# Mutating a nanobody against a nuclear transport factor 2 family protein

The target, a nuclear transport factor 2 family protein from Bacteroidota: MKKTIFIGLITLFTASIGFSQTKEQNAIKQTIISFSKAADKNDTKALDTYLDDNYRVVMNRLFGSKKVVVLPKSAYLDKIRTKEWGGDTRKVTFENVIVNNTAASAKVIFKGTKATFVSLINMVKDTNGNWKLISDTPMVK

The starting nanobody, numbered sequentially along its chain: EVQLVESGGGVVQPGGSLRLSCVASRIDFASLPFAWYRQTPGNQRDWLATILGHGYTKYADSVKGRFTVSRDNAKNTVYLQMNSLRPEDTALYYCRDFFGEYWGQGTLVTVSS

Computed backbone of the complex, before any changes:
Amino acid sequence: MKKTIFIGLITLFTASIGFSQTKEQNAIKQTIISFSKAADKNDTKALDTYLDDNYRVVMNRLFGSKKVVVLPKSAYLDKIRTKEWGGDTRKVTFENVIVNNTAASAKVIFKGTKATFVSLINMVKDTNGNWKLISDTPMVK
Amino acid sequence: EVQLVESGGGVVQPGGSLRLSCVASRIDFASLPFAWYRQTPGNQRDWLATILGHGYTKYADSVKGRFTVSRDNAKNTVYLQMNSLRPEDTALYYCRDFFGEYWGQGTLVTVSS
């Protein structure tokens, strides 16, 4: 009887943990999909809502640069606003989503009409319980 | 502190040409991409062209085939050659390093008949 009760309690505990992780992973995926759609539409107002105030794109020797370049949120939004970036129709797929309390990471494939990017994205959960993008480290595939 | 100075603007007739220059200082110029933008009164700045450190170029559809961006790394200078100019090309033209947050004063181009 004690062993059966212990097994039942452990199973219930692990099921609850699994459900909670799945719920958070789905929220993160939906936020990234919404972020991608907003960028494709050049909708900077919507983009602002998915991005933490300290959001940055970290580019390691992309676009002809010989160094690491960090693009803060305001500069990223400017490129979307001016249509230098955005205006594509990207398909979003996920390879990994890892949740660690109020932080998370995702490996995300953005397949566009002109290029495919594989991004390592970091997420943070704000005090209202909403997931926000805090960083993106993209590579061209 | 990075400084970008645009020049070469002026008044031209429709169909005319201008070459804009952007001189950069206090920067590792050869390692950075640069871009050209323009702005009309009451409107946001629009992106026109990008040139990467290795010389690769990209253009907005509105200027493709008429404008050419180039760079001279020895002179820390980016150029915008503007051909077949139209009245709607009248604007204040800016250069900025591709990743930078700051704008220069710009150079005015007026295309009028």

All structures and binding changes here were predicted by computer, not measured.

## 1. L52F and E101I

Following L52F and E101I, the target was predicted to be bound better. In the binder's CDR2, F52 only grazed target F63, against which L52 had packed, while CDR1's P33 gained contact with F63. In CDR3, position 101 traded target P72 for A75, a small nonpolar neighbour that plausibly suited isoleucine. The pair became the working design.

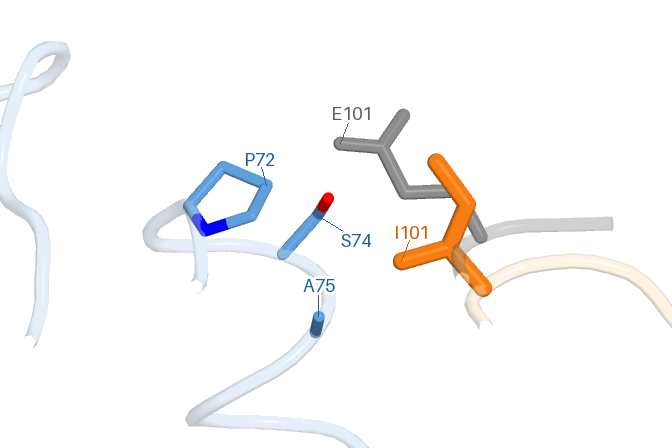
E101I near target P72, S74 and A75, with the old side chain gray, the new one orange and target residues blue. In every panel, a dashed line is a polar contact in that particular model; the description keeps to bonds found in a majority of the models.

## 2. S31K and F52L

Here's what S31K and F52L did: they sharply lowered predicted affinity. In CDR1, binder S31 had rested against target G64, with F52 just reaching target F63. The mutant could not be placed reliably, leaving the cause unclear, and was dropped.

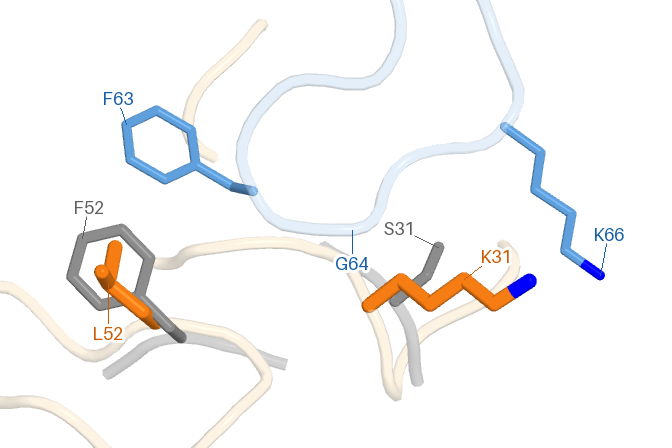
S31K and F52L near target F63, G64 and K66.

## 3. D28K and A35V

The D28K/A35V mutant showed essentially unchanged predicted binding. In CDR1, position 28 made no consistent contact with either charge, and position 35 still skimmed target E84. The pose shifted, with gains at target K83, G86 and K114 perhaps offsetting losses at R81 and T82. Neither mutation was kept.

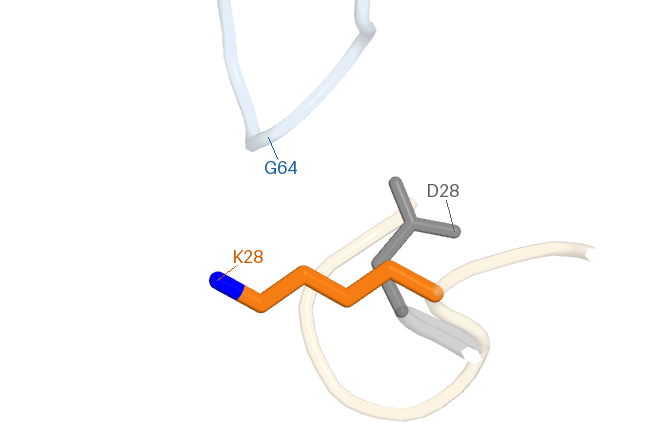
D28K near target G64, with the old binder laid onto the new pose.

## 4. P33M and F98N

With P33M and F98N, the target was expected to be bound less well. Binder P33 had touched target F63, while CDR3's F98 had lain against F63 and W85 and hydrogen-bonded through its backbone to target K79. Losing that ring may have mattered, but the new pose was too uncertain to tell. Both were discarded.

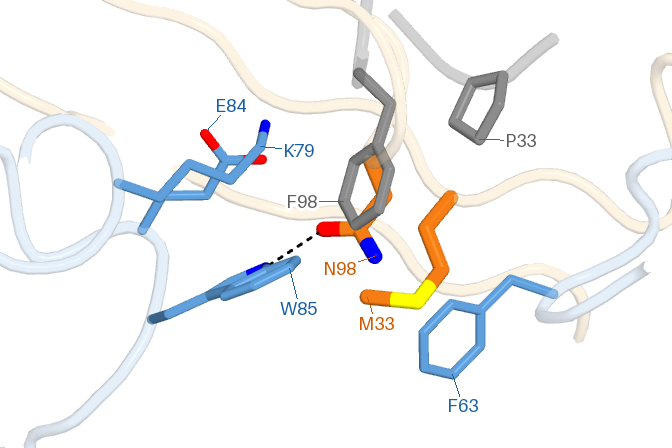
F98N and P33M near target F63, K79, E84 and W85.

## 5. S31E and R96H

S31E and R96H left predicted affinity about the same. Binder E31 met target G64 as serine had. In CDR3, histidine removed R96's potentially repulsive approach to target K79 but found no lasting contact of its own. The working design stayed as it was.

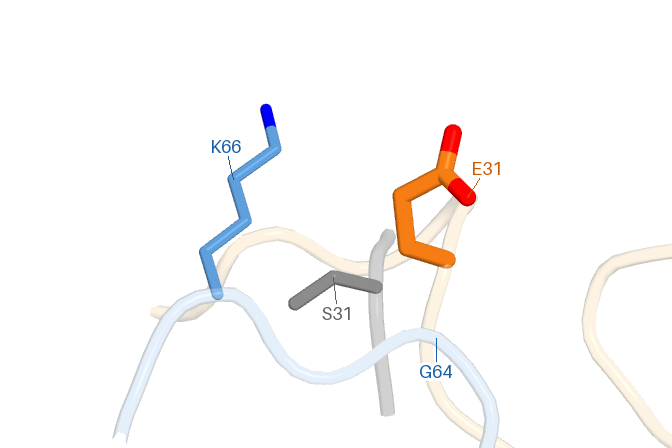
S31E near target G64 and K66.

## 6. F98E and I101L

The F98E/I101L mutant showed greatly reduced predicted binding and had no dependable pose. Binder I101 had contacted target A75, and leucine was a conservative replacement. F98E was the likelier cause, since it put a charge where a ring had met target F63 and W85. The pair was dropped.

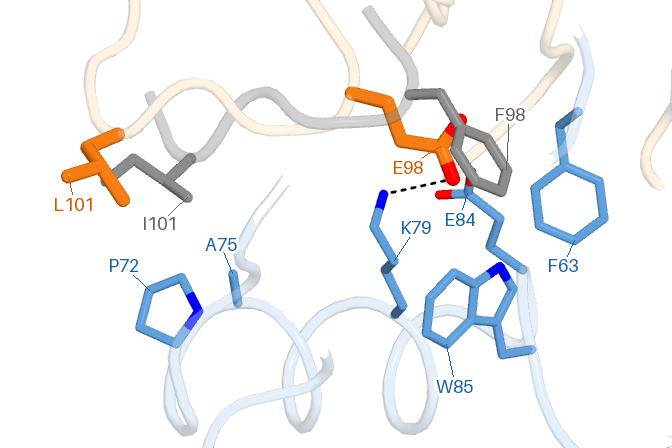
F98E and I101L near target F63, P72, A75, K79, E84 and W85.

## 7. F99L

Following F99L, the target was predicted to be bound better. This CDR3 residue had touched target M59, S65 and V69, and as leucine it kept only V69. Fewer contacts did not explain the gain, though leucine may have fitted that nonpolar strand more comfortably. F99L entered the working design.

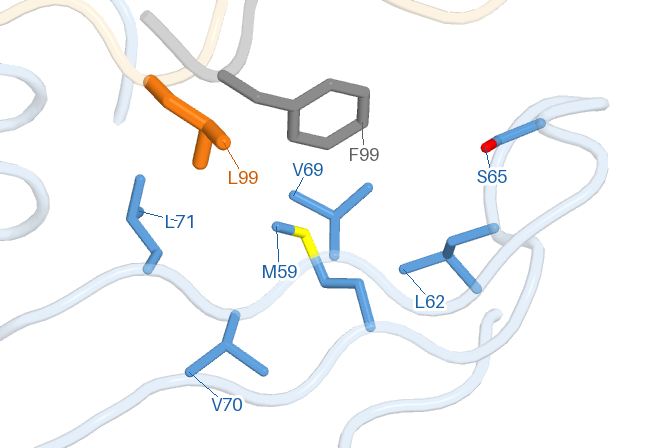
F99L near target M59, L62, S65, V69, V70 and L71.

## 8. F52L and H54N

Here's what F52L and H54N did: they cut predicted affinity steeply. In CDR2, L52 actually engaged target F63 more fully than F52 had, and N54 brushed target G64 where histidine had made no regular contact. These contacts did not account for the loss. Neither mutation was retained.

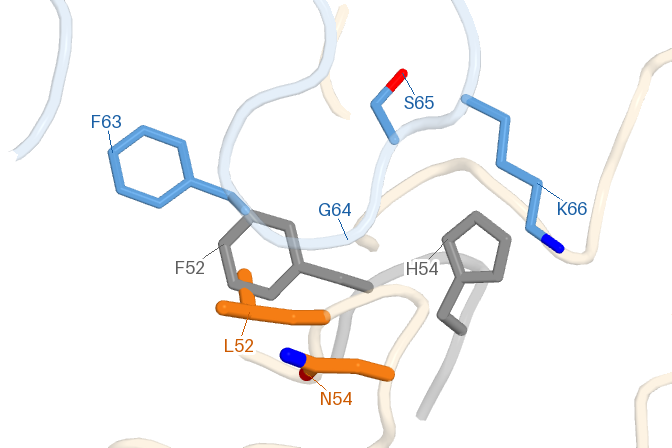
H54N and F52L near target F63, G64, S65 and K66.

## 9. L32Q and I101L

The L32Q/I101L mutant showed improved predicted binding. CDR1 position 32 had no stable target contact before or after, and L101 met target A75 just as isoleucine had, so the reason was not evident. The result did cast further suspicion on F98E in mutant 6. Both mutations were carried forward.

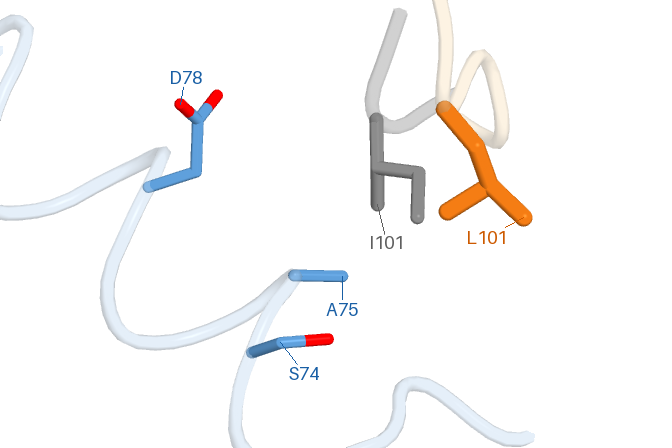
I101L near target S74, A75 and D78.

## 10. L99K

After L99K, the target was expected to be bound far more weakly, and no trustworthy pose emerged. Binder L99 had nestled against target V69 and L71, which offered nothing to compensate a charge. As a lone mutation, this gave good evidence that the site preferred a nonpolar side chain. Leucine stayed.

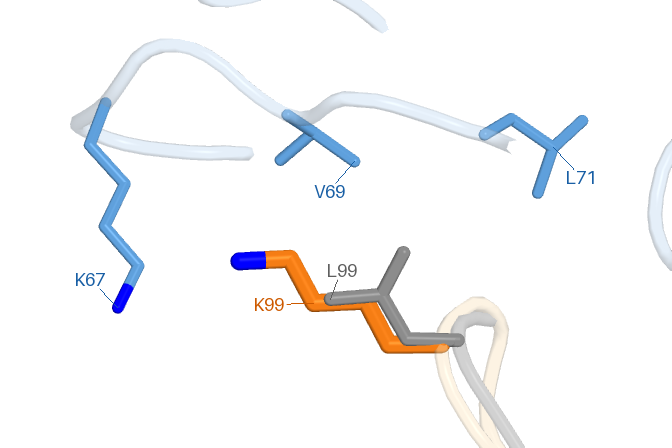
L99K near target K67, V69 and L71, with the mutant laid onto the earlier design's pose.

## 11. S31L and F52L

S31L and F52L lowered predicted affinity by a wide margin. Binder S31 had lightly touched target G64 and S65, and F52 had by then settled against target F63. The mutant's placement was uncertain, but a third large loss involving F52L, each with a different partner, pointed toward position 52. Both were dropped.

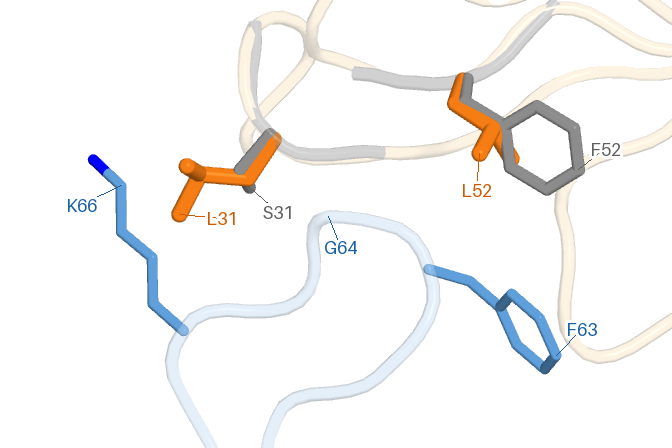
S31L and F52L near target F63, G64 and K66, with the mutant laid onto the earlier design's pose.

## 12. D28W and F52Y

The D28W/F52Y mutant showed much weaker predicted binding, with no reliable pose. Binder D28 had lacked a consistent partner, whereas F52 had lain against target F63. Tyrosine's hydroxyl may have suited that nonpolar spot poorly, although the bulky tryptophan could also have been responsible. Neither was kept.

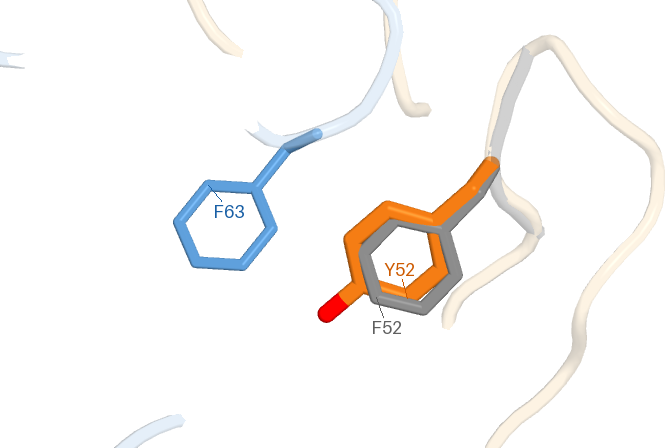
F52Y near target F63, with the mutant laid onto the earlier design's pose.

## 13. H54M

Following H54M, the target was predicted to be bound about as well as by the working design. Binder M54 made fuller contact with target G64 than histidine had, but glycine has no side chain to bury, which may be why this added little. Histidine remained.

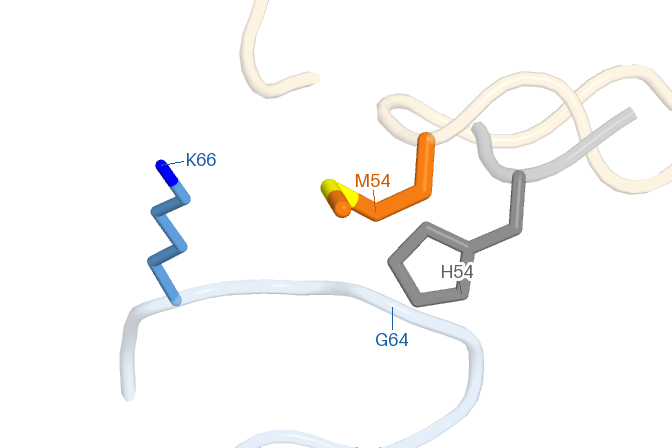
H54M near target G64 and K66.

## 14. F52I and R96E

Here's what F52I and R96E did: they greatly lowered predicted affinity. Binder I52 still met target F63. Position 96 exchanged a salt bridge to target D78 for one to K79, but also brought its negative charge near target E84. The pose shifted, and despite some new contacts, binder F98 lost its packing with target M59 and K79. Either mutation could have been responsible, and both were discarded.

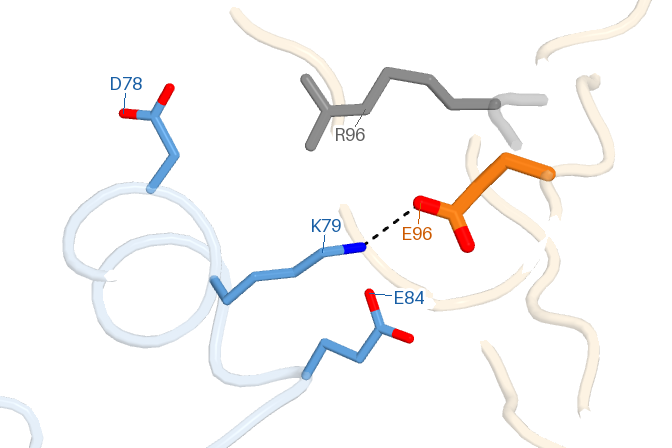
R96E near target D78, K79 and E84.

## 15. G53D and H54T

The G53D/H54T mutant showed improved predicted binding. In CDR2, G53 had only grazed target F63, and H54 target G64. Now D53 hydrogen-bonded to target S65, while T54 bonded to the backbone of F63 and sat against G64. Short polar side chains seemed to suit this loop's accessible polar groups. Binder D28 and S31 also reached target K67, and binder Y56 reached F63. Both mutations joined the working design.

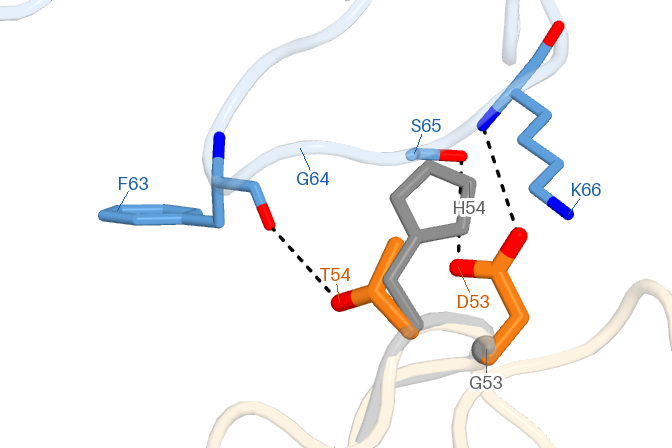
H54T and G53D near target F63, G64, S65 and K66, with the old binder laid onto the new pose.

## 16. P33T and F98W

With P33T and F98W, the target was predicted to be bound better again. Binder position 33 had no persistent contact either way. W98 kept phenylalanine's contacts with target M59, K79 and W85, exchanged V69 and L71 for L62 and E84, and added a hydrogen bond to E84. Tryptophan's broad ring and NH donor plausibly suited this mixed surface, though its effect was not isolated. Both were kept.

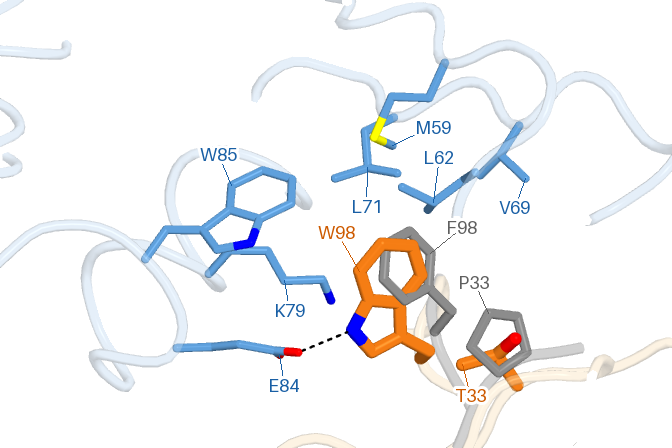
F98W and P33T near target M59, L62, V69, L71, K79, E84 and W85.

## What the predictions favored

Mutant 16 was the best design overall, with a confidently modelled interface and far better predicted binding than the start. It carried L32Q, P33T, L52F, G53D, H54T, F98W, F99L and E101L.

Final sequence: EVQLVESGGGVVQPGGSLRLSCVASRIDFASQTFAWYRQTPGNQRDWLATIFDTGYTKYADSVKGRFTVSRDNAKNTVYLQMNSLRPEDTALYYCRDWLGLYWGQGTLVTVSS

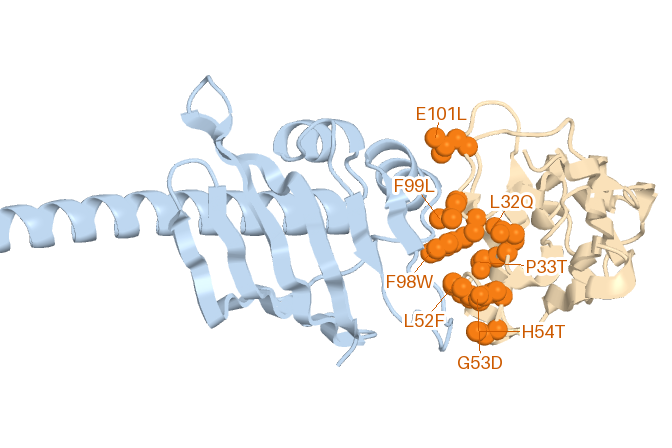
The final complex, with the target pale blue, the binder pale orange and side chains that differ from the start as orange spheres.

In the binder's CDR3, the predictions favored a large aromatic at 98, against target M59, L62, K79 and W85, ideally able to hydrogen-bond to E84. They favored leucine at 99, against target V69 and L71, and an aliphatic residue at 101, beside the target's S74–D78 helical stretch. Binder R96 formed a salt bridge to target D78, though a mutant with histidine there fared similarly.

In CDR2, they favored phenylalanine at 52, against target L62 and F63, and short hydrogen-bonding residues at 53 and 54 for the F63–S65 loop. The binder's unmutated Y37, Q44, W47 and T50 held the target's R81–E84 segment.

The clearest thing to avoid was a positive charge at binder position 99. Mutants with a small polar or acidic residue at 98, a glutamate at 96 or any replacement of F52 were also predicted to bind worse, although each carried a second mutation.